Q: A tryptophan sits on a strand at this site, the bulkiest side chain there. The target is the cyanophage baseplate Pam3 plug gp18 domain-containing protein, and the design is an 88-residue minibinder.

Target sequence: MANTTERTVVRTFDFELSGYPDETFRVVLDSVTYELRFMWNERDDSWFMSLGDVGAQRPTITSKLTCYSDILAPYRYLDNVPDGNLYLWPLGDIRTRAGRFNIGPLKGIQMTYSSLIEDVEEIE

Starting binder: GKFKRKLSEYKLPESIIDELNKALPPGTKLEGDHVVIKGKKDEIIEIAMKQVAILANHGLNSEVEPTLTKSDDDEYVAKLNIELEVLN

This is the structural model for those sequences.
Amino acid sequence: MANTTERTVVRTFDFELSGYPDETFRVVLDSVTYELRFMWNERDDSWFMSLGDVGAQRPTITSKLTCYSDILAPYRYLDNVPDGNLYLWPLGDIRTRAGRFNIGPLKGIQMTYSSLIEDVEEIE
Amino acid sequence: GKFKRKLSEYKLPESIIDELNKALPPGTKLEGDHVVIKGKKDEIIEIAMKQVAILANHGLNSEVEPTLTKSDDDEYVAKLNIELEVLN
């Protein structure tokens, strides 16, 4: 039973959060294009992310960004949510929180996405 | 679209390679553009996420594709292949 593989892809994104309080990006996750909208909440000192279909009037989800936990996991019961896992990873101090200016390429917190791309055969 | 190139095709500073190696399990090192590790699936995926995050911290957009083979209940052997991405 040694000829079976399970392949996963893990990637980063090429956009960064500029600190402008309302930014939207289009991303492809698992061959589906989504709109991600990032909104800075000054009262809560936090980013909120909406994810939805391109052109939809309402997002599928809106979630507060936190580090080290899968941002999509609480929403698996919904249709139209990507099947993979979306994370924020601080690279320095483990206590670093998702701030206004510290997320993206060349910065201290990186956003990552992982998903299954191939499940050929069971092993055993 | 995307254009992928193996990590080994780049002349990366040793400091970046050292960072990547430090995020690997003890006793493991990158062999050019790949490494073989063993562990639970979630642990292997977390290691892969740290690899791409380290590279992104240095401005290098990348992709890691763990190829996992189950070795026991909840235990996997994985080959992590690291590729850098160039977008058109």

How do they meet?

A: The binder's second helix lies across the target's sheet, reaching that tryptophan, W89, while its third strand pairs with the target strand running through E6, T8 and V10. Every structure here is predicted, and each effect comes from comparing computed interfaces, with nothing measured. Each candidate carries a binder swap and is judged against the working design, the best so far.

Q: Binder S62, on the third strand, only grazes target V10, R11 and T12. Suppose S62Y is introduced. What happens to binding?

A: It is predicted to weaken. The tyrosine merely brushes R11 and T12, so its ring apparently adds bulk without finding a partner.

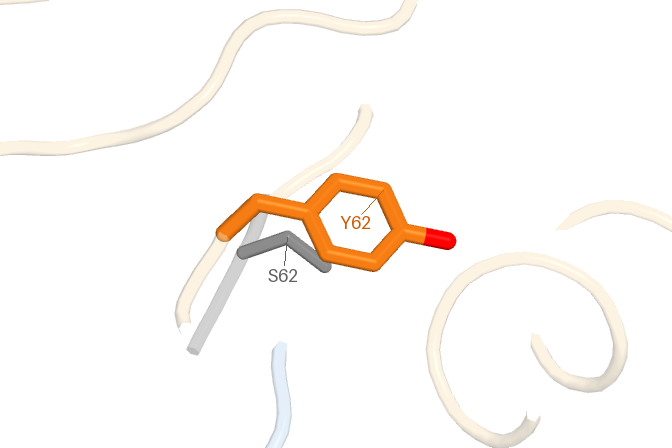
S62Y, with the old side chain gray and the new one orange; target residues, blue in these close-ups, are too distant to appear here. Here and below, any dashes link polar atoms that lie close in one sampled model; the description keeps to bonds found in a majority of the models.

Q: E46, on the binder's second helix, rests against target W89. Would E46Q be a step backward?

A: More like standing still, by prediction. Glutamine keeps the W89 contact, suggesting that it needs no negative charge. E46 stays.

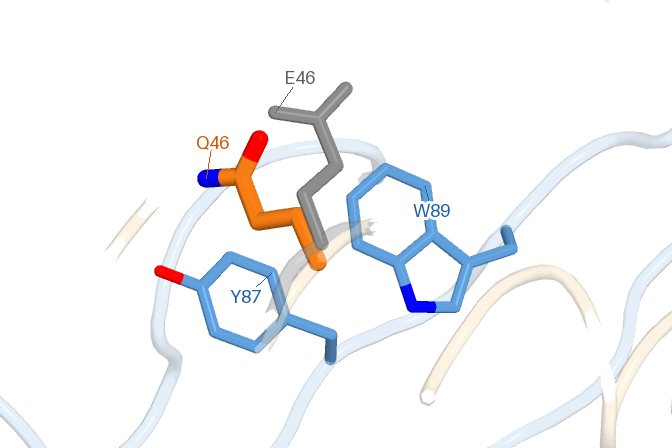
E46Q beside target Y87 and W89.

Q: Binder E63 lies against target V9. How would you characterise the impact of E63W on the bound state?

A: The modelled complex is destabilised. Tryptophan touches V9 and R11, and binder V52 reaches target T112, so lost contacts don't explain it. Removing an acid near the positive R11 may contribute.

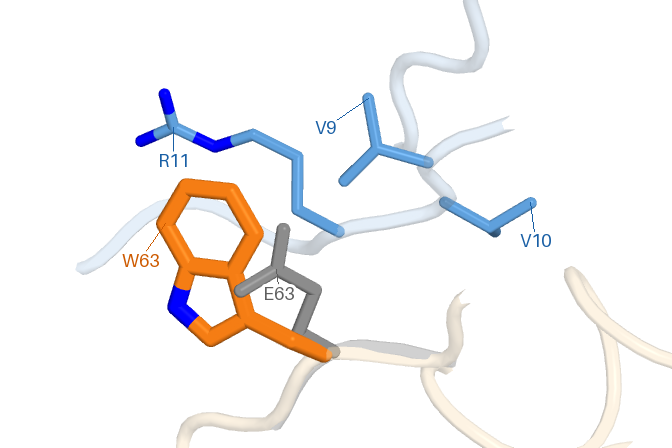
E63W with target V9, V10 and R11.

Q: Binder A56 nestles against target T12 and Q110, with a backbone hydrogen bond to L106. Suppose it becomes tyrosine, A56Y?

A: Predicted binding falls sharply. The tyrosine touches target T12, G104, P105 and Q110 and hydrogen-bonds to the backbone of F13 and F15, but the L106 bond disappears. The ring probably keeps the helix from settling against that loop.

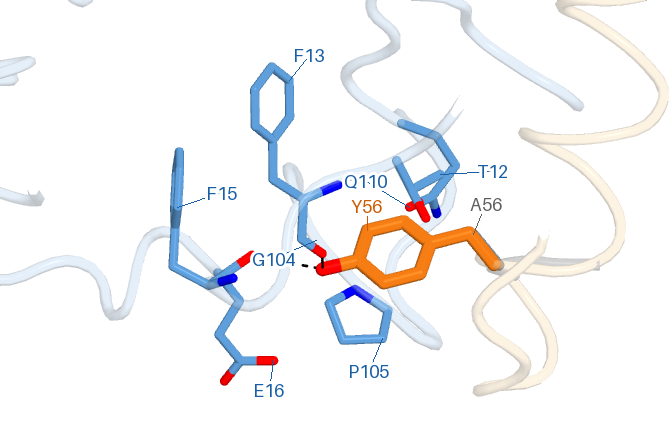
A56Y among target T12, F13, F15, E16, G104, P105 and Q110.

Q: Y76, on the binder's fourth strand, just brushes target E6. Would Y76H be a setback?

A: No, the prediction hardly moves. Histidine makes no lasting target contact, and the tyrosine presumably contributes little. The swap is not kept.

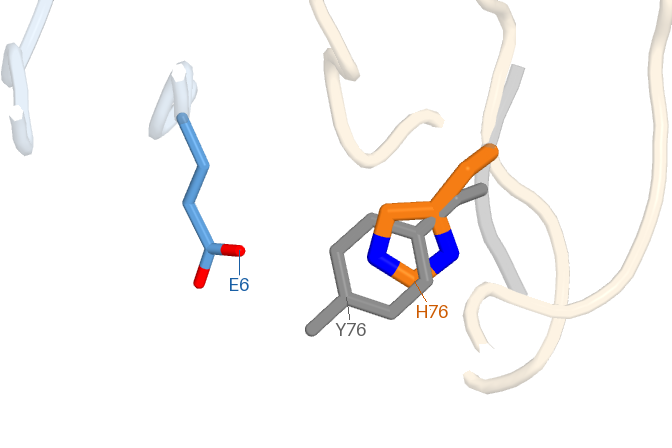
Y76H near target E6.

Q: Binder K70 has no consistent partner on the target. What does K70R do to the bound state?

A: It is essentially unaltered in the model. A backbone hydrogen bond to target T4 appears, but such a bond doesn't require arginine's side chain. K70 remains.

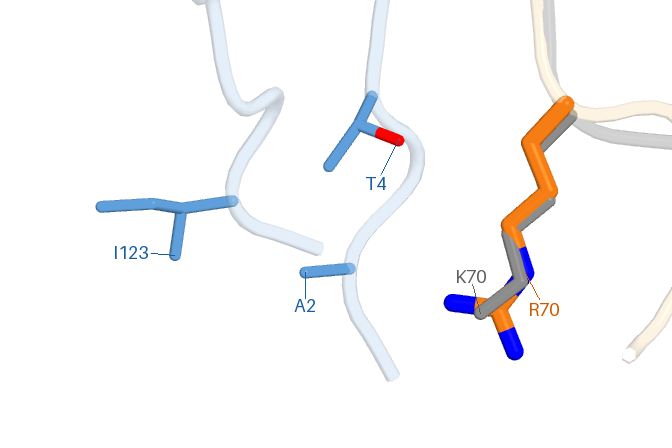
K70R with target A2, T4 and I123.

Q: I45, on the binder's second helix, presses against target T8. Suppose I45Y is introduced?

A: Binding is expected to weaken greatly. Tyrosine still touches T8 and adds a hydrogen bond to target E6. The contacts don't explain the drop, though the long ring may crowd the space between helix and sheet.

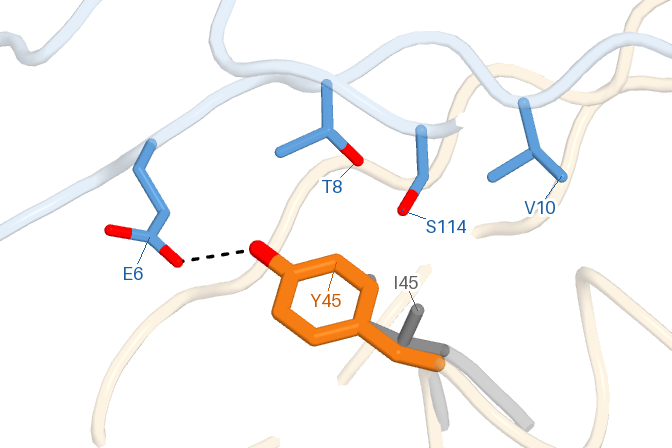
I45Y with target E6, T8, V10 and S114.

Q: Binder L68 makes a backbone hydrogen bond with target E6. Would L68F be a step backward?

A: Yes, predicted binding worsens. That bond is lost, phenylalanine only skims target T8, and binder P66 leaves target V10. The ring seems to disturb the strand pairing.

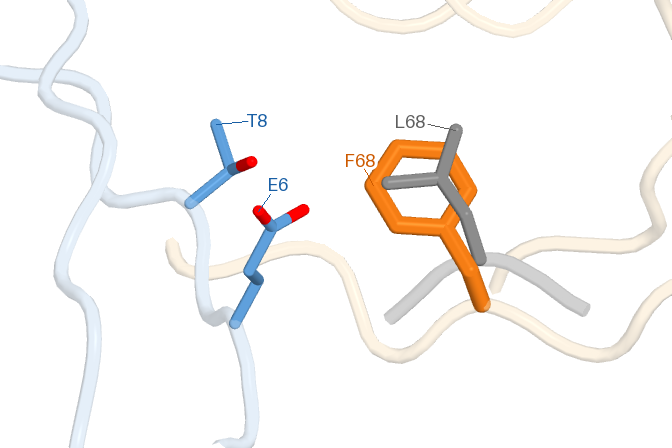
L68F beside target E6 and T8.

Q: Back to binder E63, resting on target V9. How does E63D affect the bound state?

A: It is predicted to be less stable. Aspartate loses V9 and only grazes target V10 and R11. With tryptophan also faring worse, the position seems to favor glutamate's combination of reach and charge.

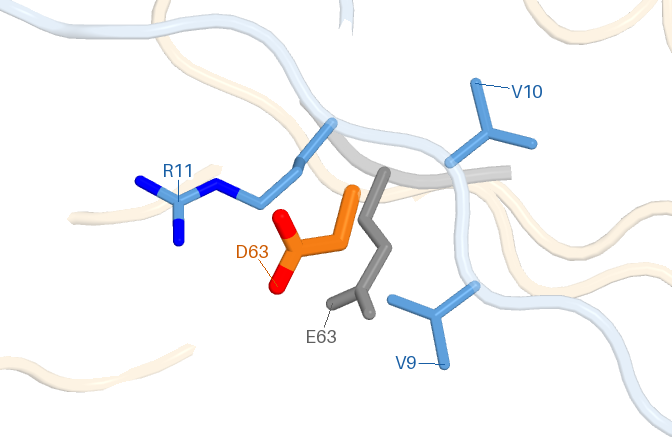
E63D with target V9, V10 and R11.

Q: Binder E65 forms a salt bridge with target R7 and leans on V9. Suppose it is shortened by E65D?

A: Modelled binding weakens. The salt bridge goes, leaving faint contact with target T8 and V9. Binder V52 gains target T112, while binder I45 loses T8. Aspartate is probably too short to hold R7.

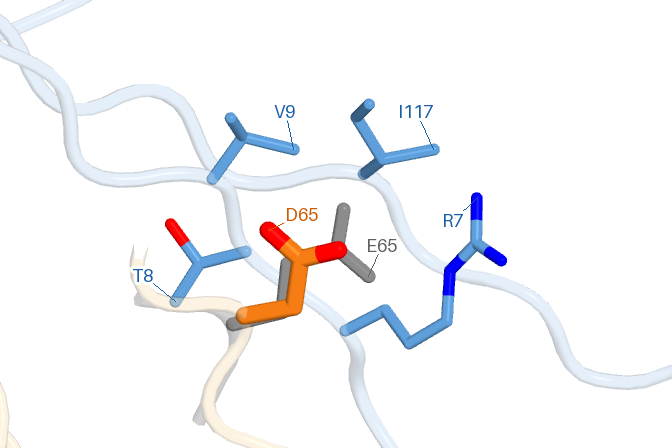
E65D with target R7, T8, V9 and I117.

Q: Binder P66 touches target T8 and V10 and has a backbone hydrogen bond with T8. Would P66V be a step backward?

A: No, a predicted step forward, and it enters the working design. Valine keeps the T8 bond without proline's packing; binder V52 gains target T112, and binder E65 loses target V9. The benefit probably lies in the backbone, since valine suits a strand and supplies the amide hydrogen that proline lacks.

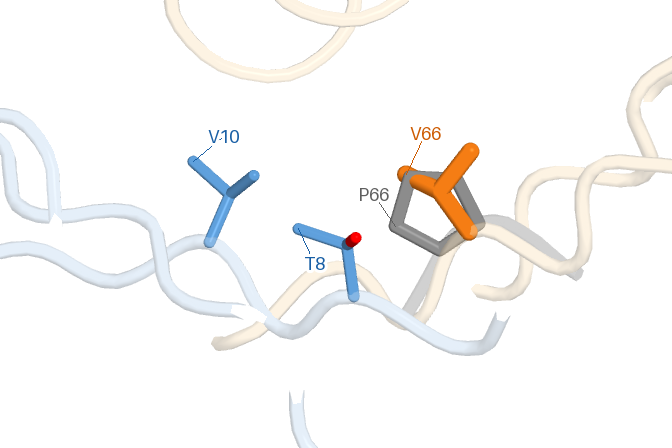
P66V beside target T8 and V10.

Q: Binder A56 again, against target T12 and Q110 and bonded to the L106 backbone. What is the impact of A56V?

A: The computed bound state is strongly destabilised. Valine touches target T12, P105 and Q110 but, like tyrosine, loses the L106 bond. Even modest extra bulk seems too much here.

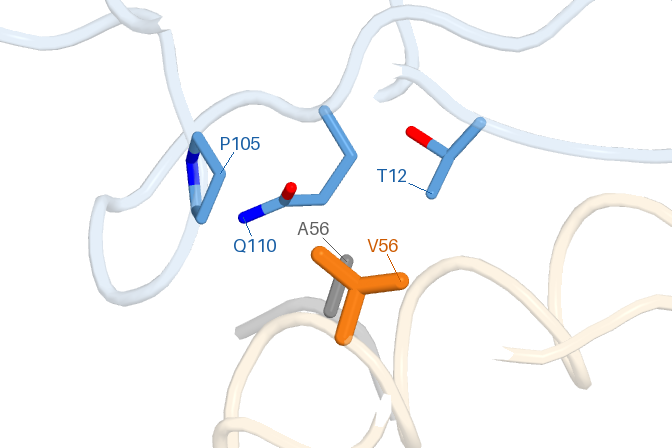
A56V with target T12, P105 and Q110.

Q: D42, on the binder's second helix, makes no lasting target contact. Suppose D42E is introduced?

A: Little change is predicted. Glutamate finds no partner either, so the extra length apparently goes unused. D42 stays.

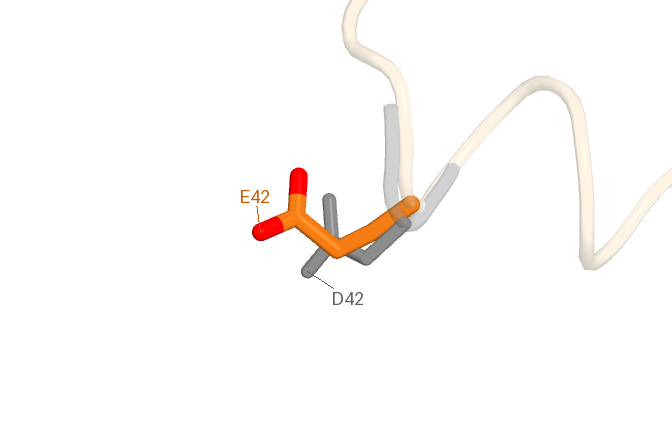
D42E, with no target residue near enough to draw.

Q: Binder K50, on the same helix, also lacks a regular partner. Would K50D be a step backward?

A: No, predicted binding improves, and the swap joins V66 in the working design. Aspartate hydrogen-bonds to target W89, although binder V52 loses target T112. The carboxylate plausibly accepts a bond from the indole NH, which lysine's charged tip cannot do.

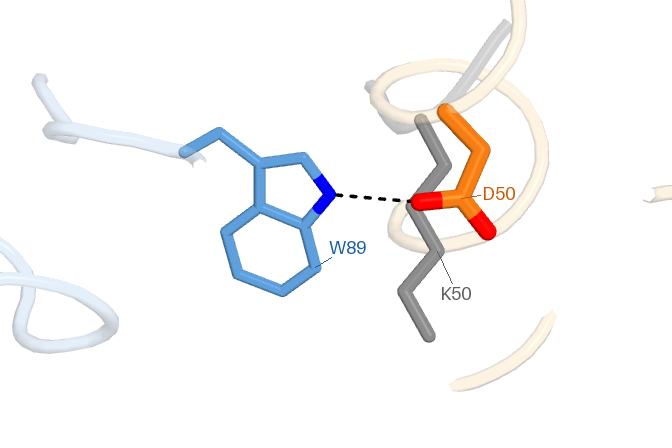
K50D next to target W89.

Q: Binder E46 still rests on target W89. How would you characterise the impact of E46D?

A: The modelled bound state is about as stable as before. Aspartate keeps W89, and binder S62 gains a backbone hydrogen bond with target T12. As with glutamine, the contact seems to tolerate a modest change. E46 is retained.

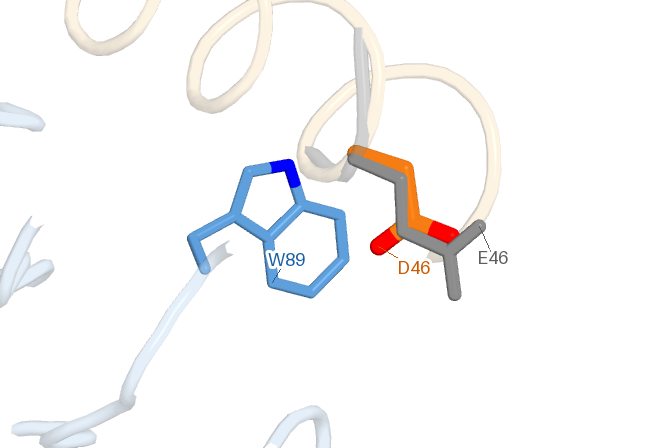
E46D against target W89.

Q: Binder A53 sits against target L91 and Q110. Suppose A53F is introduced?

A: Predicted binding drops steeply. Phenylalanine touches target W89, L91 and T112, and binder N61 and S62 gain hydrogen bonds to target T12. But binder I45, E46 and A48 lose target T8, W89 and V10, respectively. The ring probably levers the helix off the sheet.

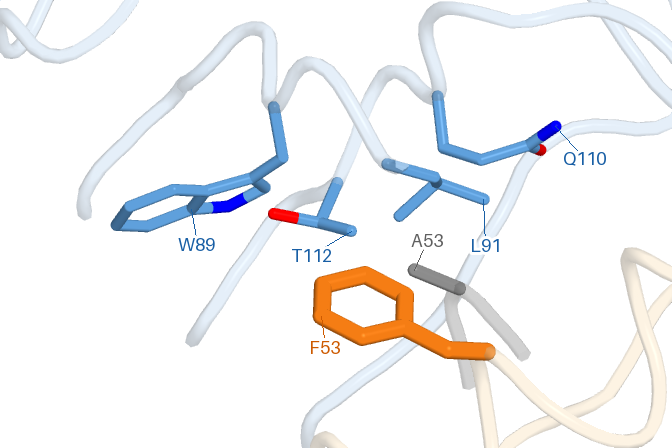
A53F among target W89, L91, Q110 and T112.

Q: Which design comes out best overall?

A: The one carrying P66V and K50D. It is predicted to bind far better than the start, with a confidently modelled interface.

Final binder: GKFKRKLSEYKLPESIIDELNKALPPGTKLEGDHVVIKGKKDEIIEIAMDQVAILANHGLNSEVEVTLTKSDDDEYVAKLNIELEVLN

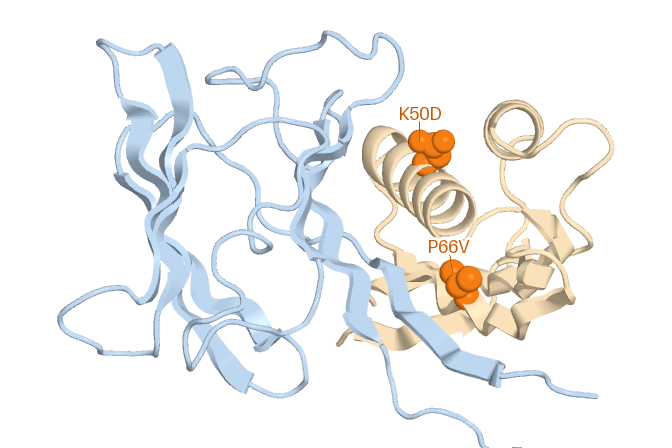
The final complex, with the target pale blue, the binder pale orange and the changed side chains as orange spheres.

Q: What does this target want from a binder?

A: The predictions favor a regular strand paired with its own. In the final model, binder V64, V66, L68 and K70 make backbone hydrogen bonds with target V10, T8, E6 and T4. Valine is preferred to proline at 66, and leucine to phenylalanine at 68. Glutamate is favored at binder 63 and 65, reaching target V9 and R7, while binder K41 forms a salt bridge with target E6.

They also favor a close-fitting helix. Binder I45, A48, M49 and V52 provide nonpolar packing around target T8 and V10, with M49 extending to Y87, W89 and T112, though of these only I45 is varied. Alanine suits binder 53 and 56, beside target L91, Q110 and the L106 backbone. Aspartate at binder 50 gives target W89 a hydrogen-bond partner, while conservative swaps at binder 42, 46, 70 and 76 matter little.

The predictions argue against shortening the strand's glutamates, enlarging those helix alanines, or putting large aromatic rings at binder 45, 62, 63 or 68, even where they add contacts.